Engineer: The target is programmed cell death protein 6 from Eucestoda.

Target sequence: MAGSTDHLWQIFRRIDKDGNGRLSDTEIQQALSNGTWAPFSILTVKEMIDLFSKSRSDYLNFQEFTSLWNFVQNWQNFFSACDTDNSGYIDFNELKKALTSSGYRLSDSILHFMMFKFDRQKNNVIYFDDFIRLCVMLQKLTREFRTLDTDLDGWITVGYEAFLYHMFLCFS

Starting minibinder: QIIEGGDSKEYQKYKKDPEKIFERGKKILFDRAKNPSTKLRISFEYFIVLHLALKELIYKYFLN

The predicted pose of the binder on its target:
């Protein structure tokens, strides 16, 4: 299902109506809606743009778009491995399996907490769109935590101002 | 990528109750705003909790 570089370049050029070499949030939403995945909310798309934009702009160039596409494809692979009936949603045990398979080592308590916060419909499952939002959050937090965890012991000691600065870098 | 989470002593106290973890995170952020010279020692798991707590506090402030 992942497109080749030529395939992704053709999608990029077709959607880049202005020919300015970058895609907006609505253009990226449209590109992702080519039948590969269920449609993503614009809010999820904006959060992905924030993760992949090196200039921290609201736009992605082709390289950044390719990184976003591969991110979605890679997480779809973990999600699909857990969602064997192809329902489009996963429960707590499936969420745990997906994140553990990707390399996260999170306690059951934090997994329940994240499930609680990302379960928009309050039916004890999360859908692929919300799963991607959760993965975007984790990747942003991992990036910022690693800049602060200079001795690599899994703990940081930060002043309140520095803590807030790095938190705001993770906000969309 | 492999990420190991650690626990803060305060997180361990509440870790079985997601709503209490979240409310404790908000209280810590509020208390630290009153005493900004105090440093936070936090694990990655607590970093997640405080992130979500801060995000909710900011939305409530701007929406109300």
């Amino acid at each position: 299902m992942a497109g080749s570089t030529d395939h992704l370049w053709q999608i990029f050029r077709r959607i880049d109506k202005d020919g300015n070499g970058r895609l907006s949030d609505t253009e990226i939403q449209q590109a992702l809606s080519n039948g590969t995945w269920a449609p993503f909310s614009i809010l999820t798309v904006k959060e992905m743009i924030d993760l992949f934009s090196k200039s921290r702009s609201d736009y992605l160039n082709f390289q950044e778009f390719t990184s976003l596409w591969n991110f979605v494809q890679n997480w779809q692979n973990f999600f699909s491995a857990c969602d064997t009936d192809n329902s489009g949603y996963i429960d707590f045990n499936e969420l745990k399996k997906a994140l553990t398979s990707s390399g996260y080592r999170l306690s059951d308590s934090i997994l329940h907490f994240m499930m609680f916060k990302f379960d928009r419909q309050k039916n004890n499952v999360i859908y692929f769109d919300d799963f991607i939002r959760l993965c975007v959050m984790l990747q942003k937090l991992t990036r910022e935590f690693r800049t602060l965890d200079t001795d690599l012991d899994g703990w940081i000691t930060v002043g309140y101002e520095a803590f807030l600065y790095h938190m705001f870098l993770c906000f969309s | 990528q492999i990420i190991e989470g650690g626990d803060s002593k305060e997180y361990q106290k509440y870790k079985k109750d997601p709503e209490k973890i979240f409310e404790r995170g908000k209280k810590i952020l509020f208390d630290r705003a009153k005493n900004p010279s105090t440093k936070l020692r936090i694990s990655f798991e607590y970093f997640i909790v405080l992130h979500l707590a801060l995000k909710e506090l900011i939305y409530k402030y701007f929406l109300n």

Analyst: Every structure and change in binding here is predicted, not measured.

Engineer: What does F22Y+K39F do to the starting binder?

Analyst: Predicted binding is about the same, so the start remains the baseline. Binder Tyr22 lies against target Phe113 and Lys117, as phenylalanine did. Binder Phe39, in a loop, adds target Gly159 to its contacts with Thr157 and Val158, but a hydrogen bond and a salt bridge disappear elsewhere.

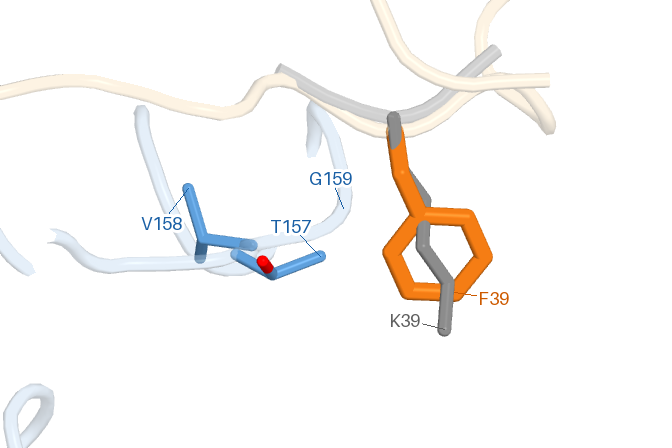
K39F beside target Thr157, Val158 and Gly159, with the old side chain gray, the new one orange and target residues blue. Throughout, dashed lines are the polar contacts of just the one model drawn; the discussion ignores those that don't recur across predictions.

Engineer: And the loop replacement K16S?

Analyst: It ranks level with the baseline and is set aside. Binder Lys16 only grazes target Ser109, and serine has no lasting contact, so there seems little to lose.

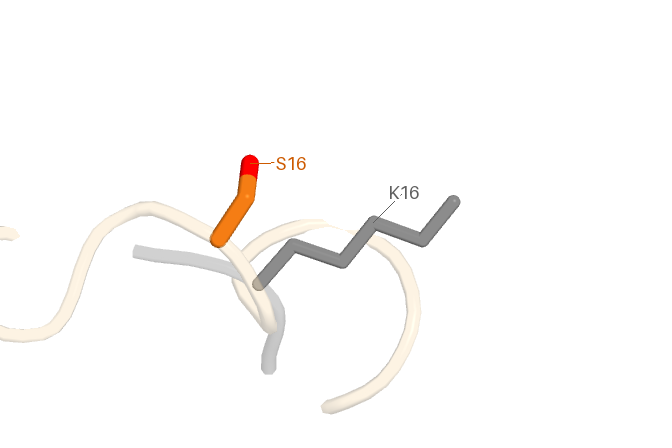
K16S, with the old binder laid onto the new pose and no target residue near enough to draw.

Engineer: How does A33I+F44Y fare?

Analyst: The ranking hardly moves, and the baseline stays. In helix 2, binder Ile33 only brushes target Tyr160, which alanine packed against. In helix 3, binder Tyr44 gains hydrogen bonds to target Thr142 and, backbone to backbone, Gly154, but loses packing on Leu141. Gains and losses may cancel.

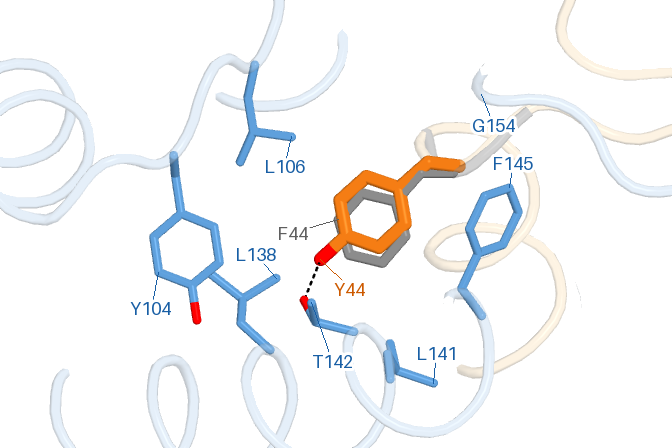
F44Y among target Leu106, Leu141, Thr142, Phe145 and Gly154.

Engineer: What about I42M+I58V?

Analyst: The pair is predicted to strengthen binding and becomes the baseline. Met42, on the binder's strand, keeps the backbone hydrogen bond to target Ile156 and the packing on Ile156 and Phe163. Binder Val58, in helix 3, still meets target Phe168 and Phe171. Contacts elsewhere come and go without clearly explaining the gain, and neither replacement can be credited alone.

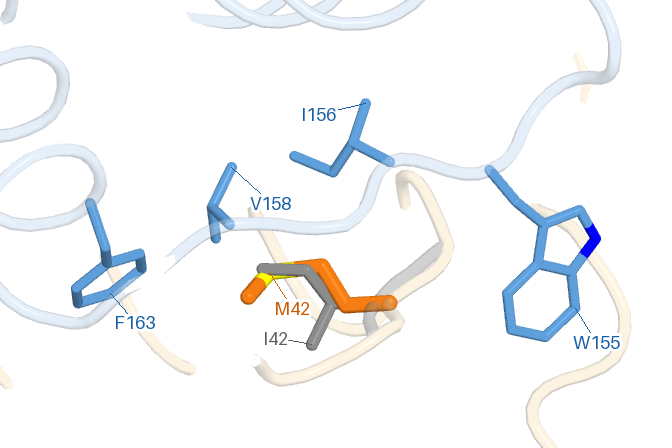
I42M beside target Trp155, Ile156, Val158 and Phe163.

Engineer: What happens with I21Y in helix 2?

Analyst: It ranks worse and is dropped. Binder Ile21 rests on target Ser109 and Phe113, whereas tyrosine finds no stable contact. The larger ring probably fits this spot less well.

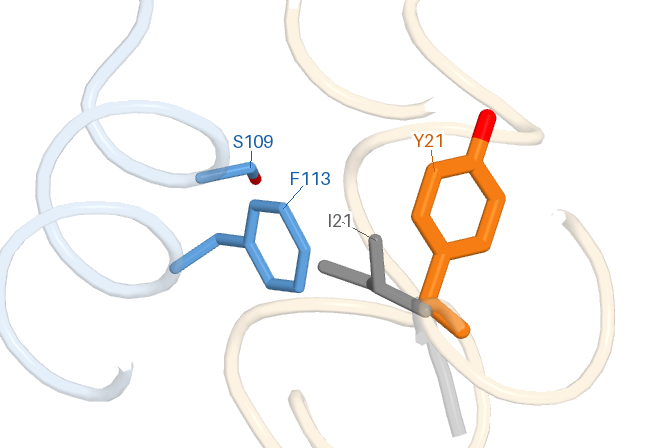
I21Y with target Ser109 and Phe113.

Engineer: And I2P+E4W, near the amino terminus?

Analyst: Predicted binding is essentially unchanged, so neither is kept. Both original loop residues lack steady contacts. Binder Pro2 now skims target Gly103 and Arg146, and binder Trp4 leans on target Arg105, with no evident benefit.

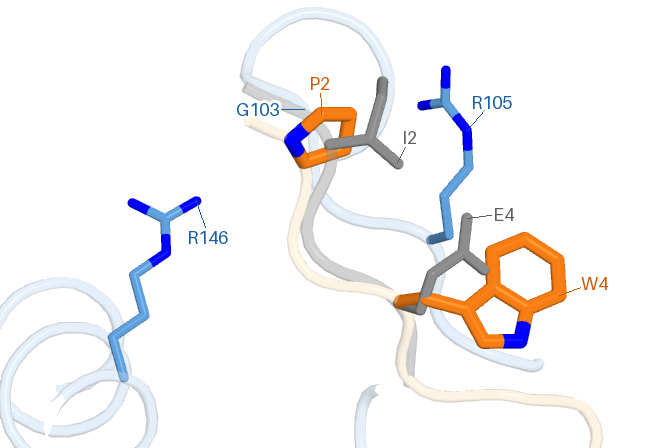
I2P+E4W near target Gly103, Arg105 and Arg146.

Engineer: What does K55I do in helix 3?

Analyst: It ties with the baseline, which stays. Isoleucine packs against target Phe171 just as lysine does, suggesting that this contact needs no positive charge.

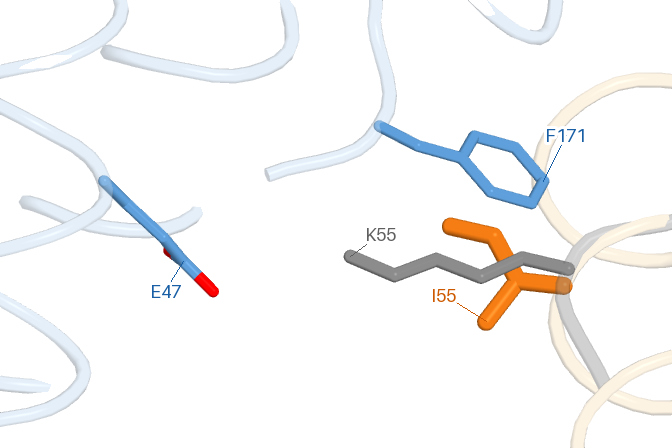
K55I with target Glu47 and Phe171.

Engineer: How does E45Q+V58T compare?

Analyst: It is a poorer predicted binder and is discarded. In helix 3, binder Gln45 retains the hydrogen bonds to target Ser107, and binder Thr58 still touches target Phe168 and Phe171. The contacts do not explain the decline, though removing a charge or placing a hydroxyl against aromatic rings could be costly.

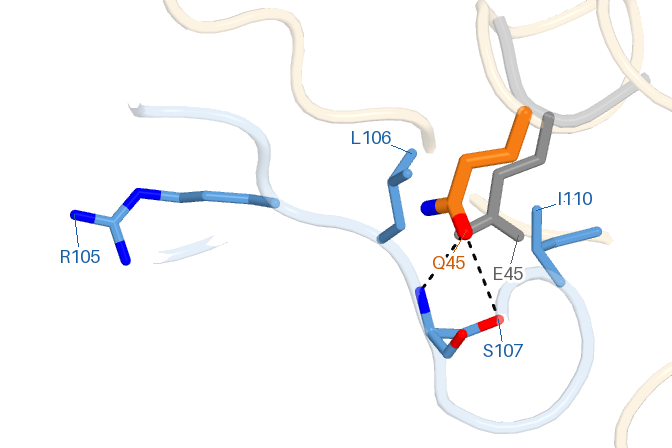
E45Q beside target Arg105, Leu106, Ser107 and Ile110.

Engineer: What comes of Q12M+L54E?

Analyst: This round ranks far worse, so the baseline holds. In helix 1, binder Met12 loses glutamine's hydrogen bond to target Ser107. In helix 3, binder Leu54 sits against target Leu164, Met167 and Phe171; glutamate loses the last two and picks up Phe163. A charge on that hydrophobic surface is a plausible cause, although the two replacements are not separated.

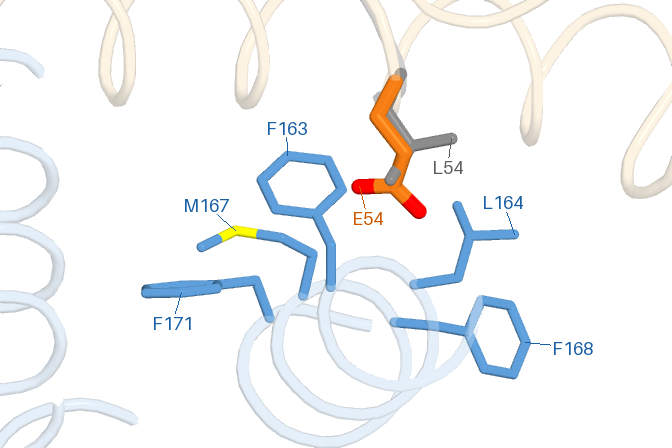
L54E among target Phe163, Leu164, Met167 and Phe171.

Engineer: And Y11F, in helix 1?

Analyst: That gives a better predicted binder and the new baseline. Both rings pack against target Ile110, and the tyrosine makes no hydrogen bond to the target in the preceding baseline. Shedding an unpaired hydroxyl may suit this nonpolar contact.

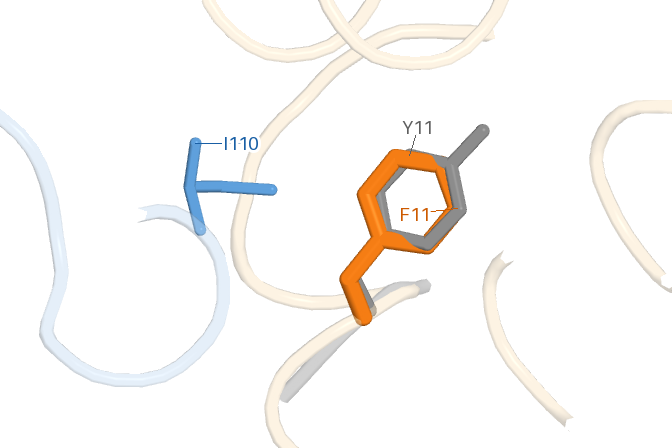
Y11F beside target Ile110.

Engineer: What about S43N on the strand?

Analyst: It ranks about the same and is not carried forward. Serine and asparagine both lie against target Trp155, so either small polar side chain seems acceptable.

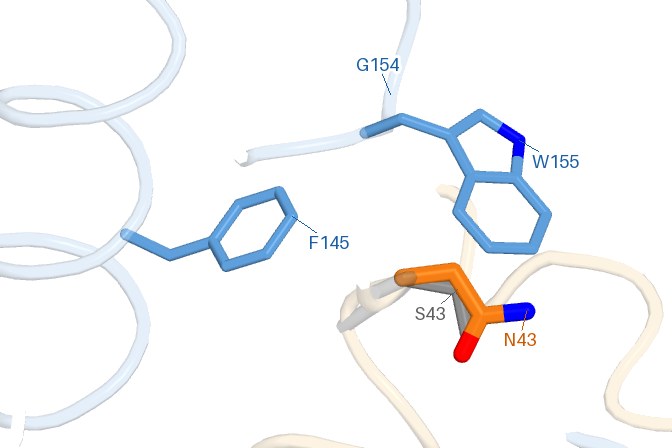
S43N with target Phe145, Gly154 and Trp155.

Engineer: How does E45P turn out?

Analyst: Predicted binding barely changes, and the baseline keeps Glu45. Proline holds on to target Leu106 but gives up Ile110 and both hydrogen bonds to Ser107. Those bonds may be dispensable, or offset by gains elsewhere, including a salt bridge from binder Glu56 to target Lys117.

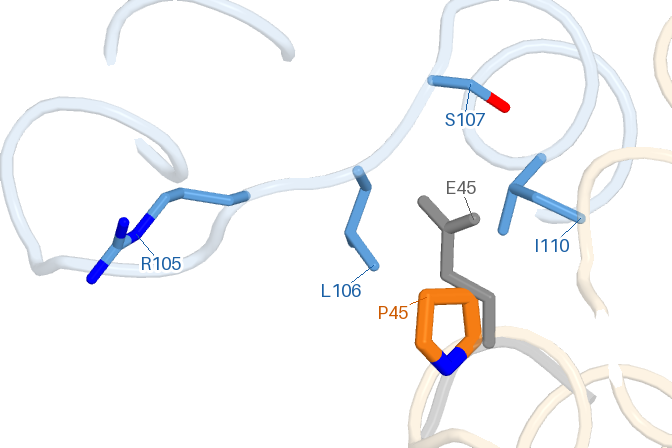
E45P beside target Leu106, Ser107 and Ile110.

Engineer: What is the result of G6K+F11Y?

Analyst: The pair is predicted to weaken binding and is dropped. Binder Lys6, in a loop, only grazes target Ser107 and Trp155. Binder Tyr11 keeps target Ile110 and adds a hydrogen bond to Ser107. The result agrees with the earlier preference for phenylalanine despite that bond, though losing the flexible glycine may contribute.

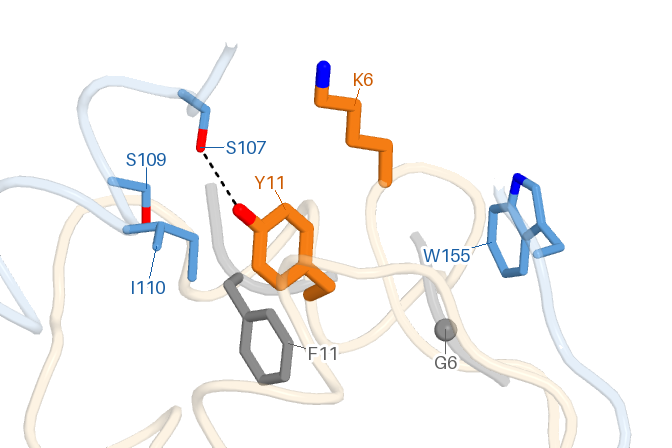
G6K+F11Y with target Ser107, Ser109, Ile110 and Trp155.

Engineer: And F11Q+L52G?

Analyst: It is a much poorer predicted binder, and neither replacement stays. Binder Gln11 loses target Ile110. In helix 3, binder Leu52 packs against target Phe113, Lys117 and Met137, while glycine scarcely reaches Phe113 and also tends to destabilize helices. Either loss of hydrophobic packing could be responsible.

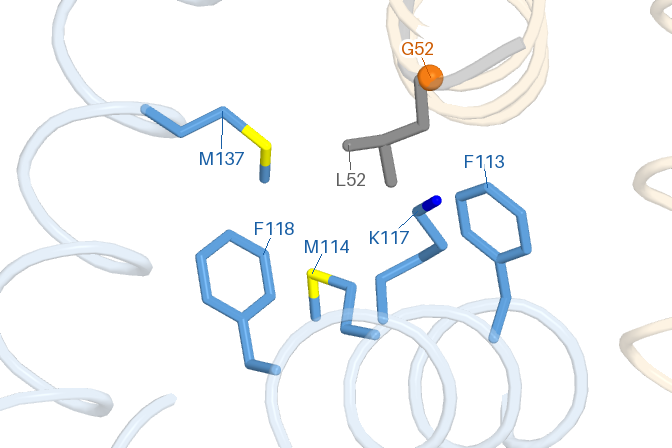
L52G among target Phe113, Lys117, Phe118 and Met137.

Engineer: What does L50K do in the same helix?

Analyst: It is predicted to weaken binding greatly, so the baseline keeps Leu50. Lysine still touches target Phe163, so lost contact is not the explanation. More likely, its charge is poorly accommodated in a nonpolar setting.

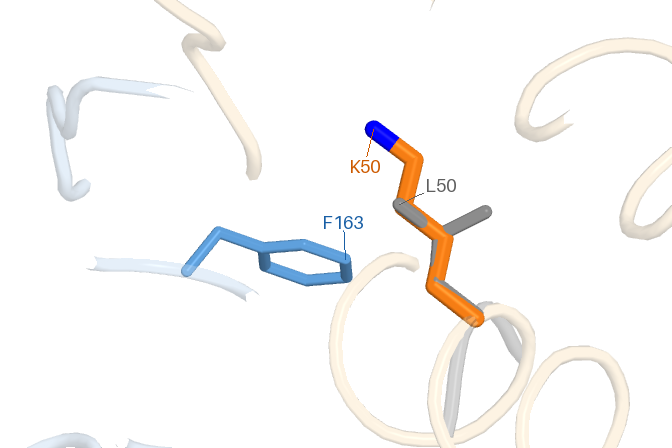
L50K beside target Phe163.

Engineer: How about R32K+K55M?

Analyst: It ranks alongside the baseline and is not adopted. Binder Lys32, in helix 2, still rests on target Tyr160, and binder Met55 on target Phe171. Each offers a flexible chain to an aromatic ring, much like its predecessor.

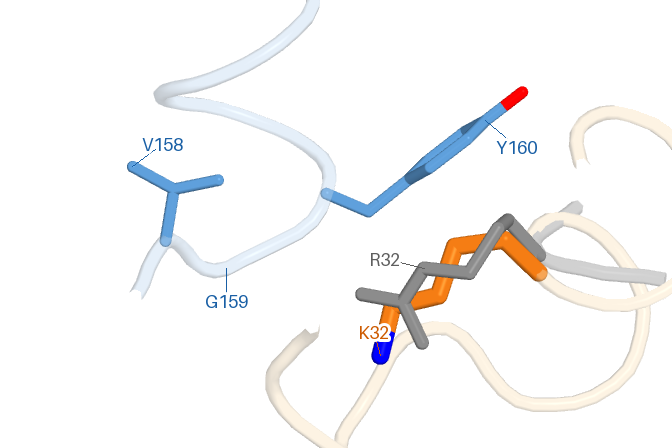
R32K near target Val158, Gly159 and Tyr160.

Engineer: What happens with F22N+M42W?

Analyst: It ranks better and becomes the baseline. Binder Asn22, in helix 2, stays against target Phe113 and forms a hydrogen bond to Lys117, where phenylalanine only packed. The salt bridge from binder Glu56 to that lysine also returns. Binder Trp42 keeps the backbone bond to target Ile156 but loses packing on Ile156 and Phe163. Polar partners for the lysine may help, but neither replacement is tested alone.

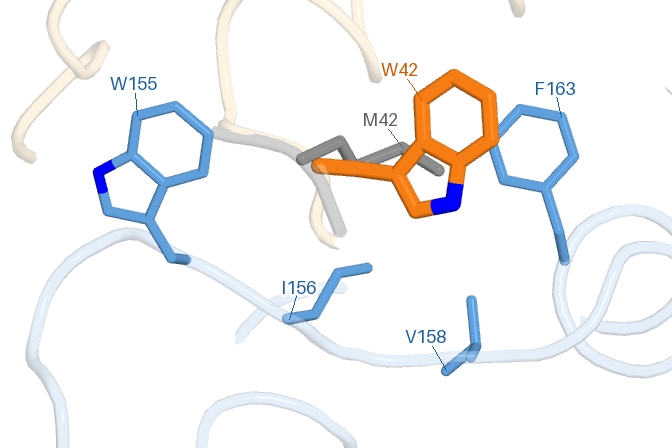
M42W with target Trp155, Ile156, Val158 and Phe163.

Engineer: And F11A+L52F?

Analyst: That ranks far worse, leaving the baseline in place. Binder Ala11 still touches target Ile110, and binder Phe52 keeps target Phe113, Lys117, Phe118 and Met137, although binder Glu56 loses its salt bridge. Alanine may cover too little surface, or the rigid ring may crowd its neighbors; the contacts do not settle which.

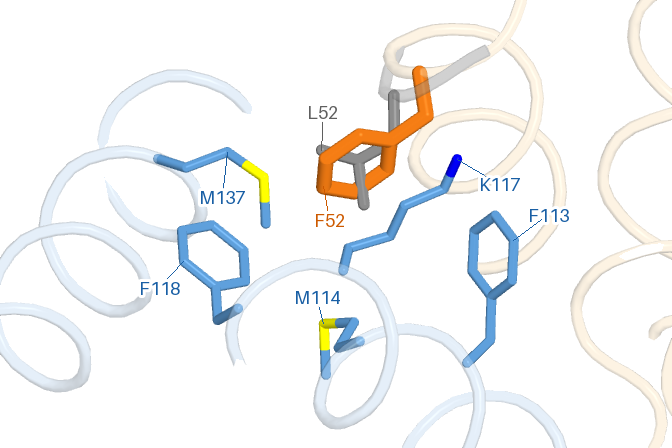
L52F among target Phe113, Lys117, Phe118 and Met137.

Engineer: Which design ranks best overall?

Analyst: The baseline from the F22N+M42W round, a far better predicted binder than the start. It differs from the start by Y11F+F22N+I42W+I58V.

Its sequence: QIIEGGDSKEFQKYKKDPEKINERGKKILFDRAKNPSTKLRWSFEYFIVLHLALKELVYKYFLN

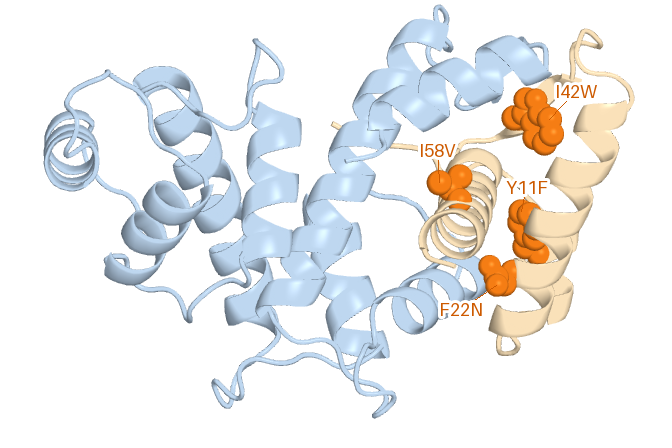
The final complex, with the target pale blue, the binder pale orange and side chains that differ from the start as orange spheres.

Engineer: So what does this target want from a binder?

Analyst: The predictions favor a largely hydrophobic face on helix 3, where binder Phe44, Phe47, Ile48 and His51 gather around target Leu141. They favor leucine at binder positions 50, 52 and 54, against target Phe163, Phe113 and Met167 respectively, and a small nonpolar residue at 58. Outside that helix, they prefer binder Phe11 against target Ile110 and binder Ile21 against target Phe113.

The binder's strand pairs with the backbone of target Ile156 and Val158, and the best design combines Trp42 there with Asn22 and Glu56 as polar partners for target Lys117. Binder positions 16, 43 and 55 appear tolerant of the replacements tried.

The predictions argue against lysine at binder position 50 and tyrosine at 21. With less certainty, because the replacements come in pairs, they also disfavor a negative charge at 54, glycine or phenylalanine at 52, and small or polar side chains at 11.